Designing a minibinder for Cys-tRNA(Pro)/Cys-tRNA(Cys) deacylase

The target is Cys-tRNA(Pro)/Cys-tRNA(Cys) deacylase, an editing enzyme that removes cysteine from charged tRNA.

Target sequence: MAMKIHKTNAMRMLDRAKVEYKIHEYPTDGSIAATDVARLLDEPTERVFKTLVTTDNNKNFFVFCVPSEEELDLKAAARTAGVKKIEMLKQKDLFPLTGYVHGGCSPVGMKKQFPTFIHETAKDWESIYVSGGKIGLQIEINPLDLEKLINAKFASFIKAHNE

The starting binder is a helical protein of 79 residues: ELWEKTFQYLYNEFRAGRGDGAFFKFANELGLPNFELRDMAISIYEQFVALGKKEKPDEKAIEKARKDFKKLIEKWDAA

Predicted complex (target, then binder):
């Protein structure tokens, strides 16, 4: 079966808003870790951001974009979101909530705009990488343009590293 | 028809408890290029989940899901 090639909803939203971005494709068989994506793109892991969806288990949802090798600090995330406790959304709930599959979740073009936070180190880069809404597809975008488009906030919410 | 075979495959996977993996591969292949198609796909996913939980086949619900699935494919192909 010959498959049509379509722009993702994330790409269409960026086009409609006239936001500059670049597309980067990488080879995949359907599942790949965010740090593997950075390696395939020949980019530092600090420049590639994964999109994590969380919940307070009270029907509120919060989106965090973190550098690919970092982990979300759930306590810091809860403080950032203004709730008592946050946990990762169960993988099975991602598609019905966002319309994106695991490994292809973009902070752009979700079914509903949830409060979204971008880890503050994103501002150190002229452009960062986030999922384009499909496994195998990354978009490169200015972090301030992204912030404005999705009404995000920059904050700090990653776990501390050992020195 | 290819869409009919795809529908039947997905339905069978949901009845067998393997629906999520099958459906998410299908959804990723589509790419879901606009909000309408995404909303349709989410609705169809939820219909398949419900169909997979029933002890006995629900022919009316199956036919509704089949019709909605066909419409999704037609709109996707036209987009």
């Amino acid at each position: 079966m010959a498959m049509k090639i379509h722009k993702t909803n994330a790409m269409r939203m960026l086009d409609r808003a006239k936001v500059e971005y670049k597309i980067h494709e990488y080879p995949t068989d359907g599942s790949i870790a965010a740090t593997d994506v950075a390696r395939l793109l020949d980019e530092p892991t600090e420049r590639v951001f994964k999109t994590l969806v969380t919940t307070d288990n009270n029907k509120n949802f919060f989106v965090f974009c973190v550098p690919s090798e970092e982990e979300l600090d759930l306590k810091a995330a809860a403080r950032t979101a203004g709730v008592k406790k946050i946990e990762m959304l169960k993988q099975k709930d991602l598609f019905p909530l966002t319309g994106y599959v695991h490994g292809g979740c973009s902070p752009v073009g979700m079914k509903k705009q949830f409060p979204t936070f971008i880890h503050e180190t994103a501002k150190d880069w002229e452009s960062i990488y986030v999922s384009g809404g499909k496994i195998g597809l990354q978009i490169e975008i200015n972090p301030l343009d992204l912030e404005k488009l999705i009404n995000a906030k920059f904050a700090s919410f990653i776990k501390a590293h050992n020195e | 028809e290819l869409w009919e075979k795809t529908f039947q495959y997905l339905y069978n996977e949901f009845r067998a408890g393997r629906g999520d993996g099958a459906f998410f591969k299908f959804a990723n292949e589509l790419g879901l290029p606009n909000f309408e198609l995404r909303d349709m796909a989410i609705s169809i996913y939820e219909q398949f989940v419900a169909l997979g939980k029933k002890e006995k086949p629900d022919e009316k619900a199956i036919e509704k899901a089949r019709k909605d699935f066909k419409k999704l494919i037609e709109k996707w192909d036209a987009a």

The site on the target spans the N-terminal stretch from Met1 to Arg12, a helical patch at Phe95 and Pro96, and loops carrying Gly99 to Val101, Gly109 to Lys111, and Ile135. All structures and binding outcomes here come from computation, not from experiment.

Each variant is made from the best design so far, the incumbent, and compared with it. Mutations are always in the binder, and the target's residues are marked as such.

1. What happens with Leu2 to Ile, Gly31 to His and Tyr45 to Val? Leu2 rests against target Met1, loop residue Gly31 grazes target Thr8 and Asn9, and Tyr45 lies on target Phe95 and Pro96. Result: computed binding goes down, and the starting design stays. No reliable bound arrangement emerges. Valine may be too short to cover the patch under the tyrosine, though the other mutations could also be responsible.

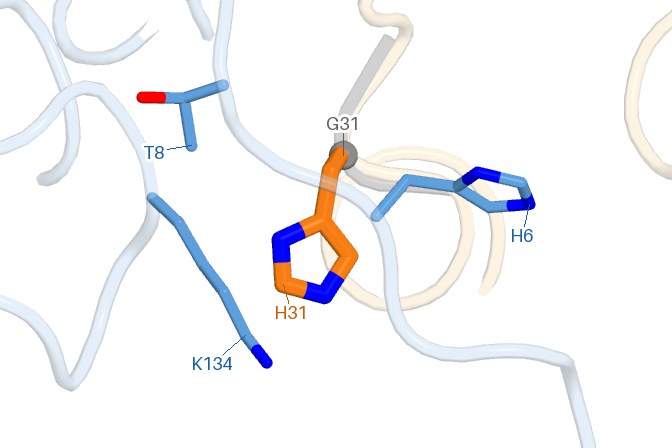
Gly31 to His near target His6, Thr8 and Lys134, with the old side chain gray, the new one orange and target residues blue. Dashes in these pictures mark polar contacts in a single prediction; a bond that most other predictions lack is treated as absent in the text.

2. How does the binder respond to Leu2 to Glu, Asn12 to Asp and Phe35 to Ser? Leu2 touches target Met1, Asn12 has no lasting contact, and Phe35 leans on target Asn9 and Gly109. Result: predicted binding is improved, and this variant becomes the incumbent. Glu2 hydrogen-bonds to the backbone of target Met1, Asp12 stays off the interface, and Ser35 only brushes target Asn9. Binder Pro33 stops packing against target Arg12. The new hydrogen bond may help, as may added negative charge near a lysine-rich site.

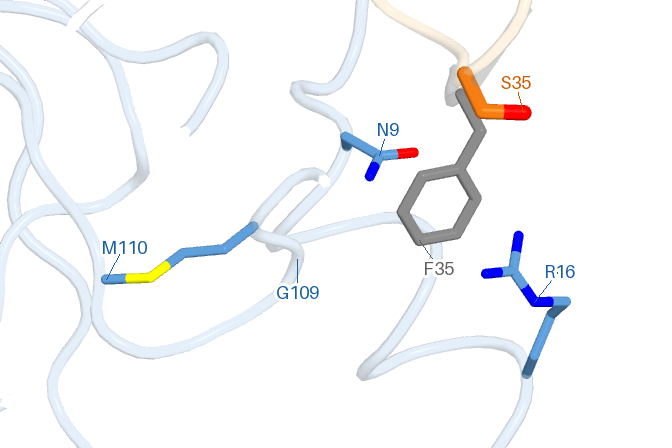
Phe35 to Ser beside target Asn9, Gly109 and Met110.

3. What follows from Asn28 to Leu, Ala41 to Arg and Trp76 to Met? On helix 2, Asn28 touches target Val101 and Ile135 and hydrogen-bonds to the latter's backbone. Ala41 grazes target Phe95, while Trp76 packs against and hydrogen-bonds to target His6. Result: predicted affinity decreases sharply. The complex cannot be modelled with confidence. Leucine has no side-chain group for hydrogen bonding and methionine has no ring, so separate attachment points may be weakened together.

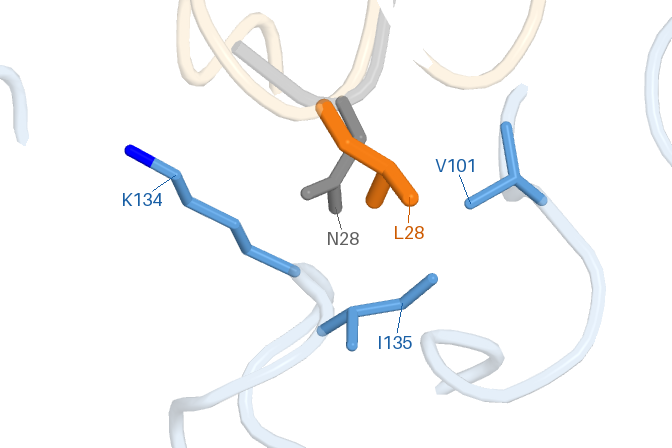
Asn28 to Leu, laid onto the earlier design's pose, with target Val101, Lys134 and Ile135.

4. What about Phe23 to Trp, Gly31 to Gln and Tyr45 to Val? Phe23 and Tyr45 both press on target Phe95, Tyr45 also meets target Pro96, and Gly31 skims target Thr8 and Lys134. Result: this is a much poorer predicted binder, with no dependable placement on the target. As in variant 1, a loop glycine gains a side chain and position 45 loses its ring. Either could matter, as could the extra bulk at 23.

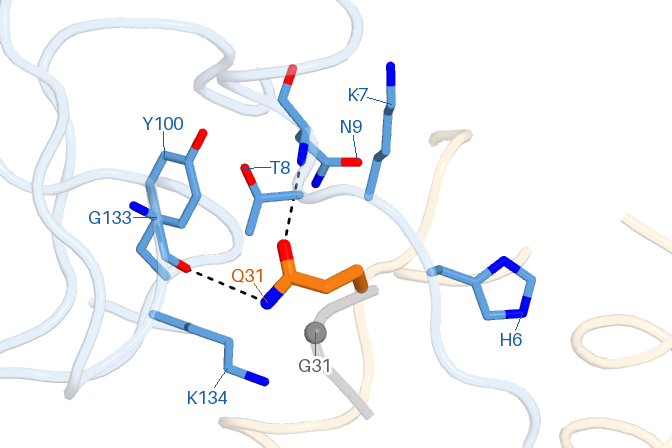
Gly31 to Gln among target Thr8, Asn9, Tyr100 and Lys134.

5. What comes of Ser35 to Asp and Arg38 to Met, both on helix 3? Ser35 hardly reaches target Asn9. Arg38 lies against target Gly99 and Lys111 and hydrogen-bonds to the backbone of target Met110. Result: computed binding goes up substantially, giving a new incumbent. Asp35 hydrogen-bonds to target Asn9, Met38 settles against target Asn9, Gly99 and Tyr100, and binder Asp39 now touches target Lys111. Removing a positive charge beside that lysine while adding nonpolar packing plausibly outweighs the lost hydrogen bond, but the two mutations cannot be credited separately.

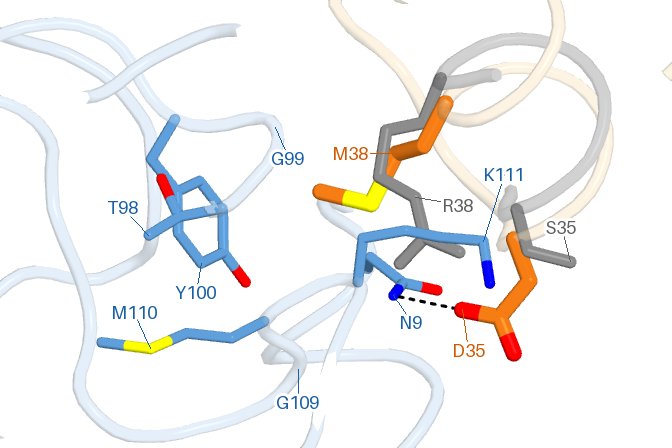
Arg38 to Met and Ser35 to Asp, with target Asn9, Gly99, Tyr100 and Lys111.

6. How do Asn28 to Leu and Pro33 to Tyr fare? Asn28 holds the backbone of target Ile135. Loop residue Pro33 sits against target His6 and Arg12, its backbone hydrogen-bonded to the arginine. Result: the pair is predicted to be strongly deleterious. Leu28 still touches target Val101 and Ile135 but loses the hydrogen bond. Tyr33 adds hydrogen bonds to target His6 and Asn9, yet binder Ala27, Asp39 and Trp76 each lose an interaction. Local gains may come at the price of shifting the wider interface.

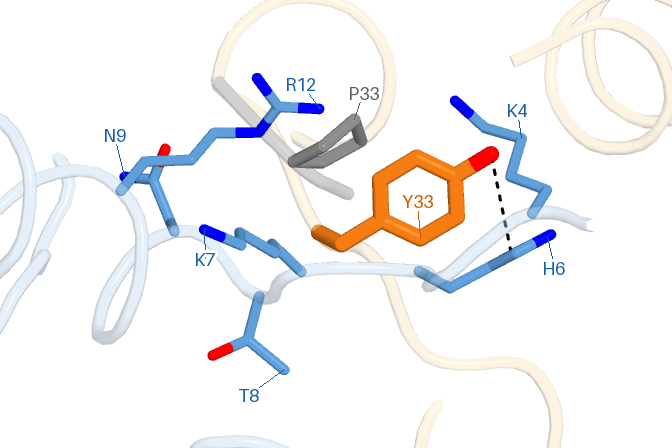
Pro33 to Tyr near target His6, Thr8, Asn9 and Arg12.

7. What is the effect of Phe24 to Met, Ala41 to Ser and Ile42 to Val? All three meet target Phe95, Ala41 only lightly. Phe24 also reaches target Val101, and Ile42 reaches target Pro96 and Lys111. Result: predicted binding is reduced. The new residues keep the same partners, although binder Asp39 leaves target Lys111. Smaller or more polar side chains probably cover this hydrophobic patch less fully.

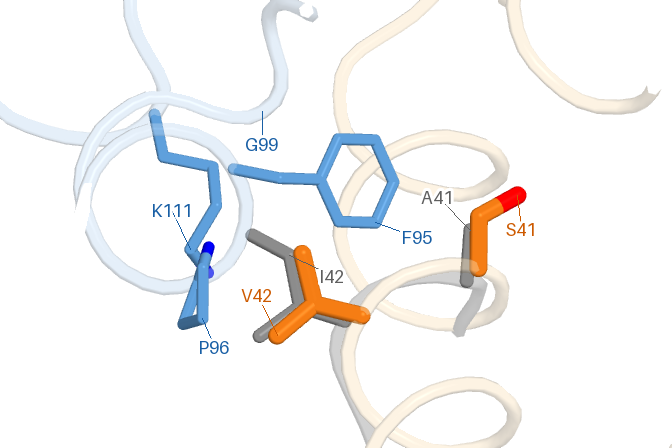
Ile42 to Val and Ala41 to Ser, with target Phe95, Pro96 and Lys111.

8. Where do Asn28 to Ala, Asp77 to Glu and Ala79 to Pro lead? Asn28 bonds to target Ile135, and the backbones of Asp77 and Ala79 hydrogen-bond to target Lys4. Result: predicted affinity decreases greatly. Ala28 and Glu77 make only glancing contact, Pro79 makes nothing lasting, and binder Phe24 trades target Val101 for target Lys92. Losing the hydrogen bonds at both edges of the interface is a likely cause.

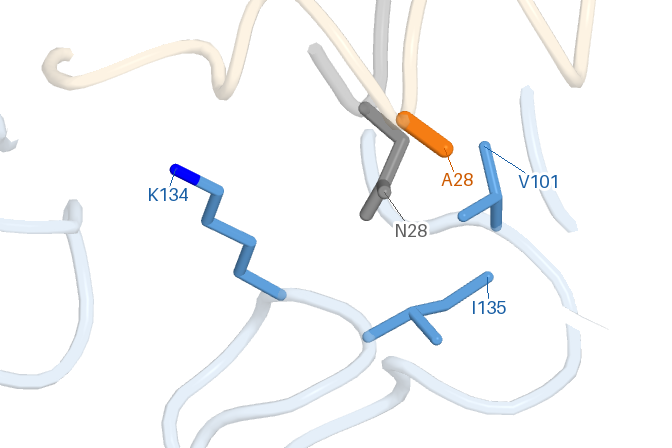
Asn28 to Ala facing target Val101, Lys134 and Ile135.

9. What do Pro33 to Leu, Asn34 to Gln and Ala78 to Phe do? Pro33 meets target His6 and Arg12, while Asn34 and Ala78 just brush target Asn9 and Lys4, respectively. Result: computed binding goes down steeply. Leu33 touches target His6 and Lys7 and keeps the backbone bond, Gln34 reaches target Arg12, and Phe78 finds no stable partner. Binder Met38 loses target Tyr100, and Trp76 loses its backbone bond to target His6. Proline's rigidity may help keep these other contacts aligned.

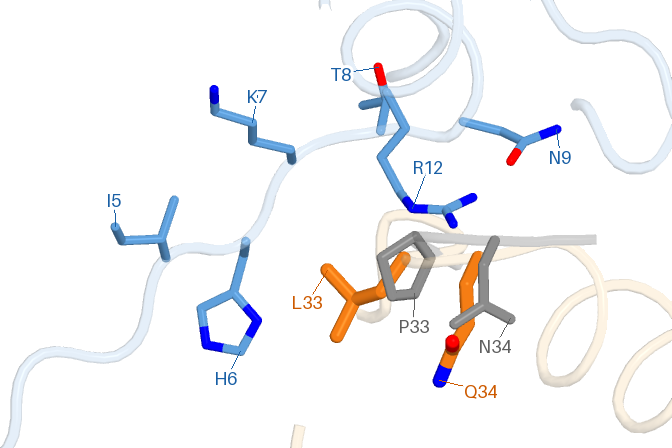
Pro33 to Leu and Asn34 to Gln beside target His6, Lys7, Asn9 and Arg12.

10. How does the design take Phe23 to Gln and Phe24 to Ser? Both rings lie on target Phe95, and Phe24 also covers target Val101. Result: predicted binding is greatly reduced. Gln23 still meets target Phe95, but Ser24 merely grazes target Val101, and binder Ile42 also loses target Phe95. Binder Thr6 and Phe26 pick up target Met1, which apparently cannot make up for stripping the aromatic cover from the hydrophobic patch.

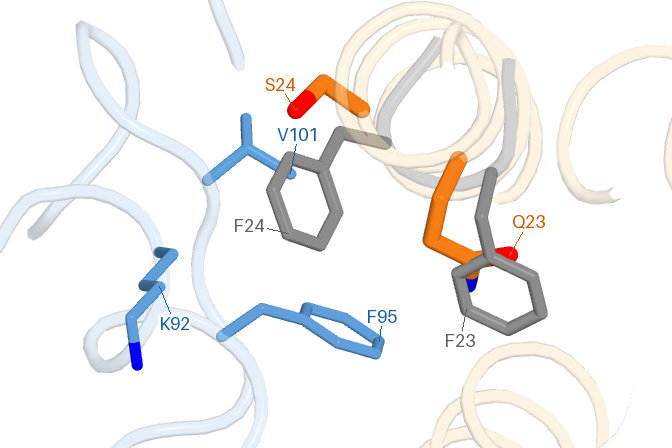
Phe24 to Ser and Phe23 to Gln, with target Lys92, Phe95 and Val101.

11. What happens with Ala27 to Lys, Met38 to Arg and Trp76 to Arg? Ala27 sits against target Phe95, Met38 against target Asn9, Gly99 and Tyr100, and Trp76 against target Lys4 and His6. Result: the variant is a far poorer predicted binder, and its position on the target is uncertain. Each mutation puts a positive charge into a packed position at an already basic site. Earlier incumbents carry Arg38, so that residue alone seems unlikely to explain the uncertain placement.

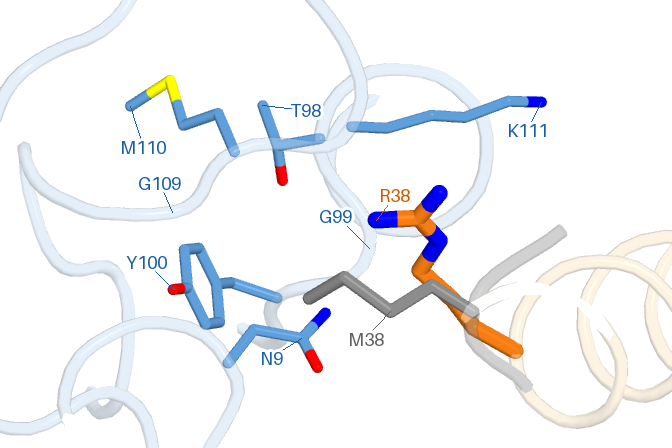
Met38 to Arg among target Asn9, Gly99, Tyr100 and Lys111.

12. What about Asn28 to Trp with Trp76 to Leu? Asn28 touches target Val101 and Ile135, Trp76 touches target Lys4 and His6, and each contributes a hydrogen bond. Result: the combination is predicted to be highly deleterious. No trustworthy complex is obtained. As in variant 3, both positions change together, so the fault could lie with losing the amide at 28, the broad ring at 76, or both.

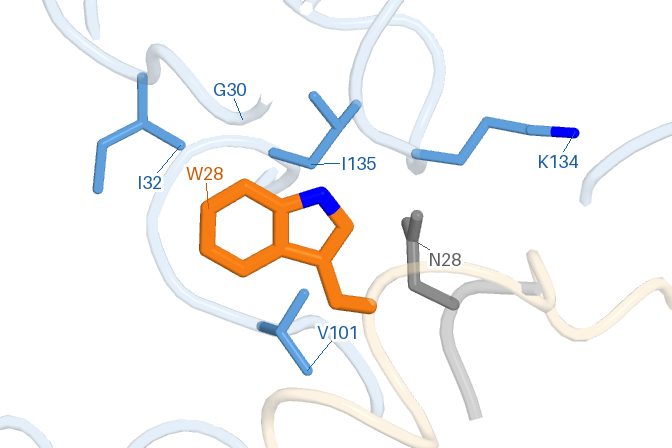
Asn28 to Trp near target Val101, Lys134 and Ile135.

13. How do Tyr45 to Trp and Ala78 to Tyr compare with the incumbent? Tyr45 covers target Phe95 and Pro96, and Ala78 lightly touches target Lys4. Result: predicted affinity decreases. Trp45 and Tyr78 make the same contacts as their predecessors, so the contacts do not explain the drop. The larger rings find no new partners.

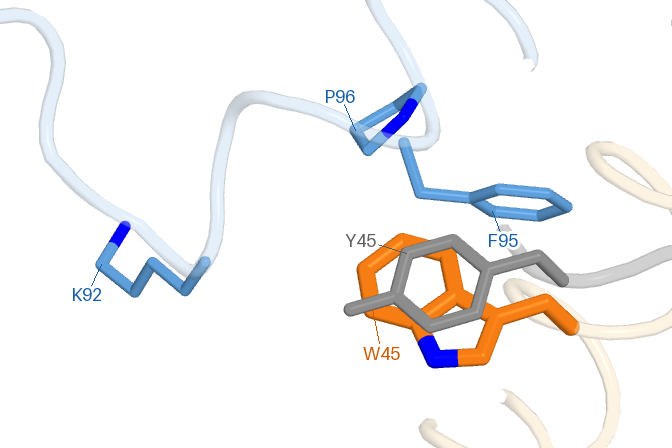
Tyr45 to Trp with target Lys92, Phe95 and Pro96.

14. What follows when helix 3 takes Met38 to Leu, Ile42 to Asp and Tyr45 to Val? Met38 rests on target Asn9, Gly99 and Tyr100, while Ile42 and Tyr45 share target Phe95 and Pro96. Result: computed binding goes down sharply, and no convincing bound model remains. Aspartate would be costly to bury against a nonpolar surface, and valine at 45 probably leaves that surface less covered.

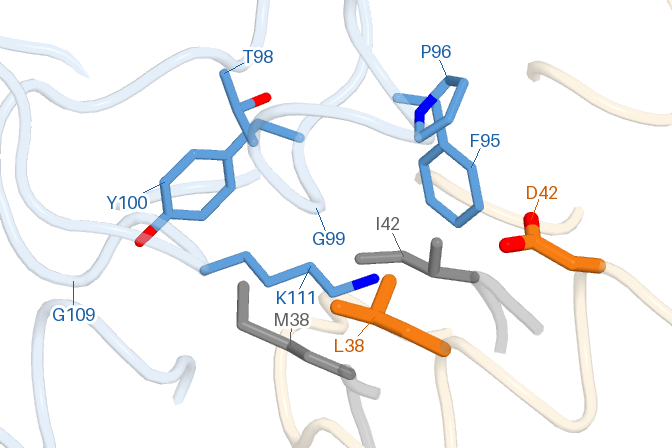
Met38 to Leu and Ile42 to Asp, with target Phe95, Pro96, Gly99 and Tyr100.

15. What is the effect of Pro33 to Ile, Ile42 to Thr and Ala78 to Ser? Pro33 adjoins target His6 and Arg12, Ile42 contacts target Phe95, Pro96 and Lys111, and Ala78 skims target Lys4. Result: predicted binding is markedly reduced. The binder has no well-defined position, perhaps because the loop loses rigidity just as position 42 becomes smaller and more polar.

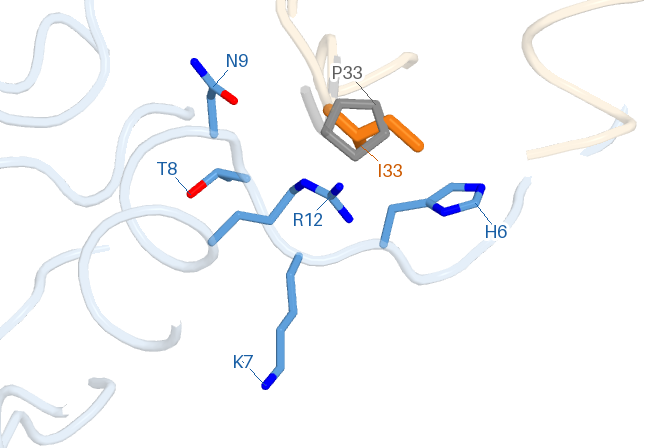
Pro33 to Ile beside target His6, Thr8, Asn9 and Arg12.

16. What comes of Asn28 to Tyr and Asp35 to Asn? Asn28 hydrogen-bonds to the backbone of target Ile135, and Asp35 to target Asn9. Result: this is a considerably poorer predicted binder, without a credible docked structure. Position 35 has already accommodated quite different side chains, so suspicion falls more on position 28, where tyrosine is probably too long to reproduce the amide's bond.

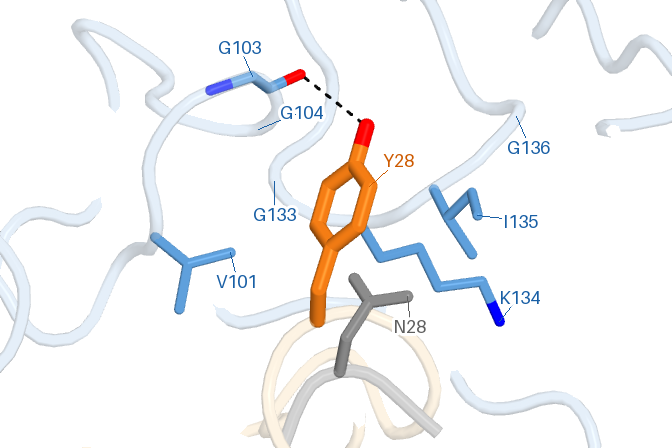
Asn28 to Tyr near target Val101, Lys134 and Ile135.

17. How does the binder respond to Gly21 to Pro, Asp35 to Phe and Glu46 to Lys? Gly21 has no lasting target contact, Asp35 hydrogen-bonds to target Asn9, and Glu46 grazes target Pro96. Result: predicted affinity increases, and the variant takes over as incumbent. Phe35, the starting residue restored, lies against target Asn9 and Lys111, and binder Glu2 now packs against target Met1. Pro21 stays off the interface, and Lys46 still only grazes target Pro96. The ring's packing may replace the hydrogen bond, or proline may stiffen the start of helix 2; neither is tested alone.

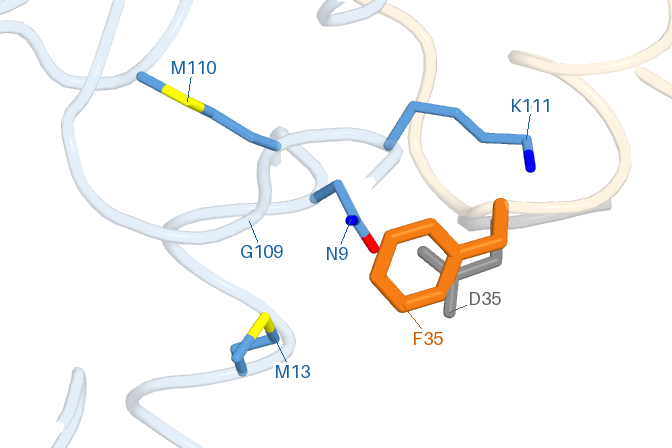
Asp35 to Phe with target Asn9, Gly109, Met110 and Lys111.

Variant 17 is the best overall, with a confidently modelled interface and far better predicted binding than the start. It carries Leu2 to Glu, Asn12 to Asp, Gly21 to Pro, Arg38 to Met and Glu46 to Lys.

Final sequence: EEWEKTFQYLYDEFRAGRGDPAFFKFANELGLPNFELMDMAISIYKQFVALGKKEKPDEKAIEKARKDFKKLIEKWDAA

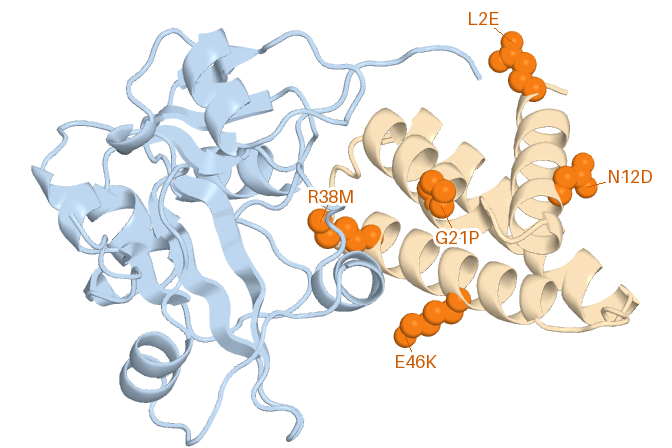
The whole final complex, with the target pale blue, the binder pale orange and side chains that differ from the start as orange spheres.

What does this target want from a binder? Since the mutations come in groups, the answer rests on recurring patterns. The predictions favor a hydrophobic cover over target Phe95, Pro96 and Val101, built from binder Phe23, Phe24, Leu32, Ile42 and Tyr45, with small alanines at 27 and 41. Around it they favor binder Asn28 bonding to the backbone of target Ile135, a rigid Pro33 beside target His6 and Arg12, and Trp76 and the Asp77 backbone holding target His6 and Lys4.

Near target Gly99 and Tyr100, the predictions favor neutral, flexible Met38, with binder Asp39 forming a salt bridge to target Lys111. Binder position 35 is permissive, since serine, aspartate and phenylalanine each appear in an improved variant. The changes they disfavor are shrinking the hydrophobic cover or making it polar, adding positive charge at packed positions, and replacing binder Asn28, Pro33 or Trp76.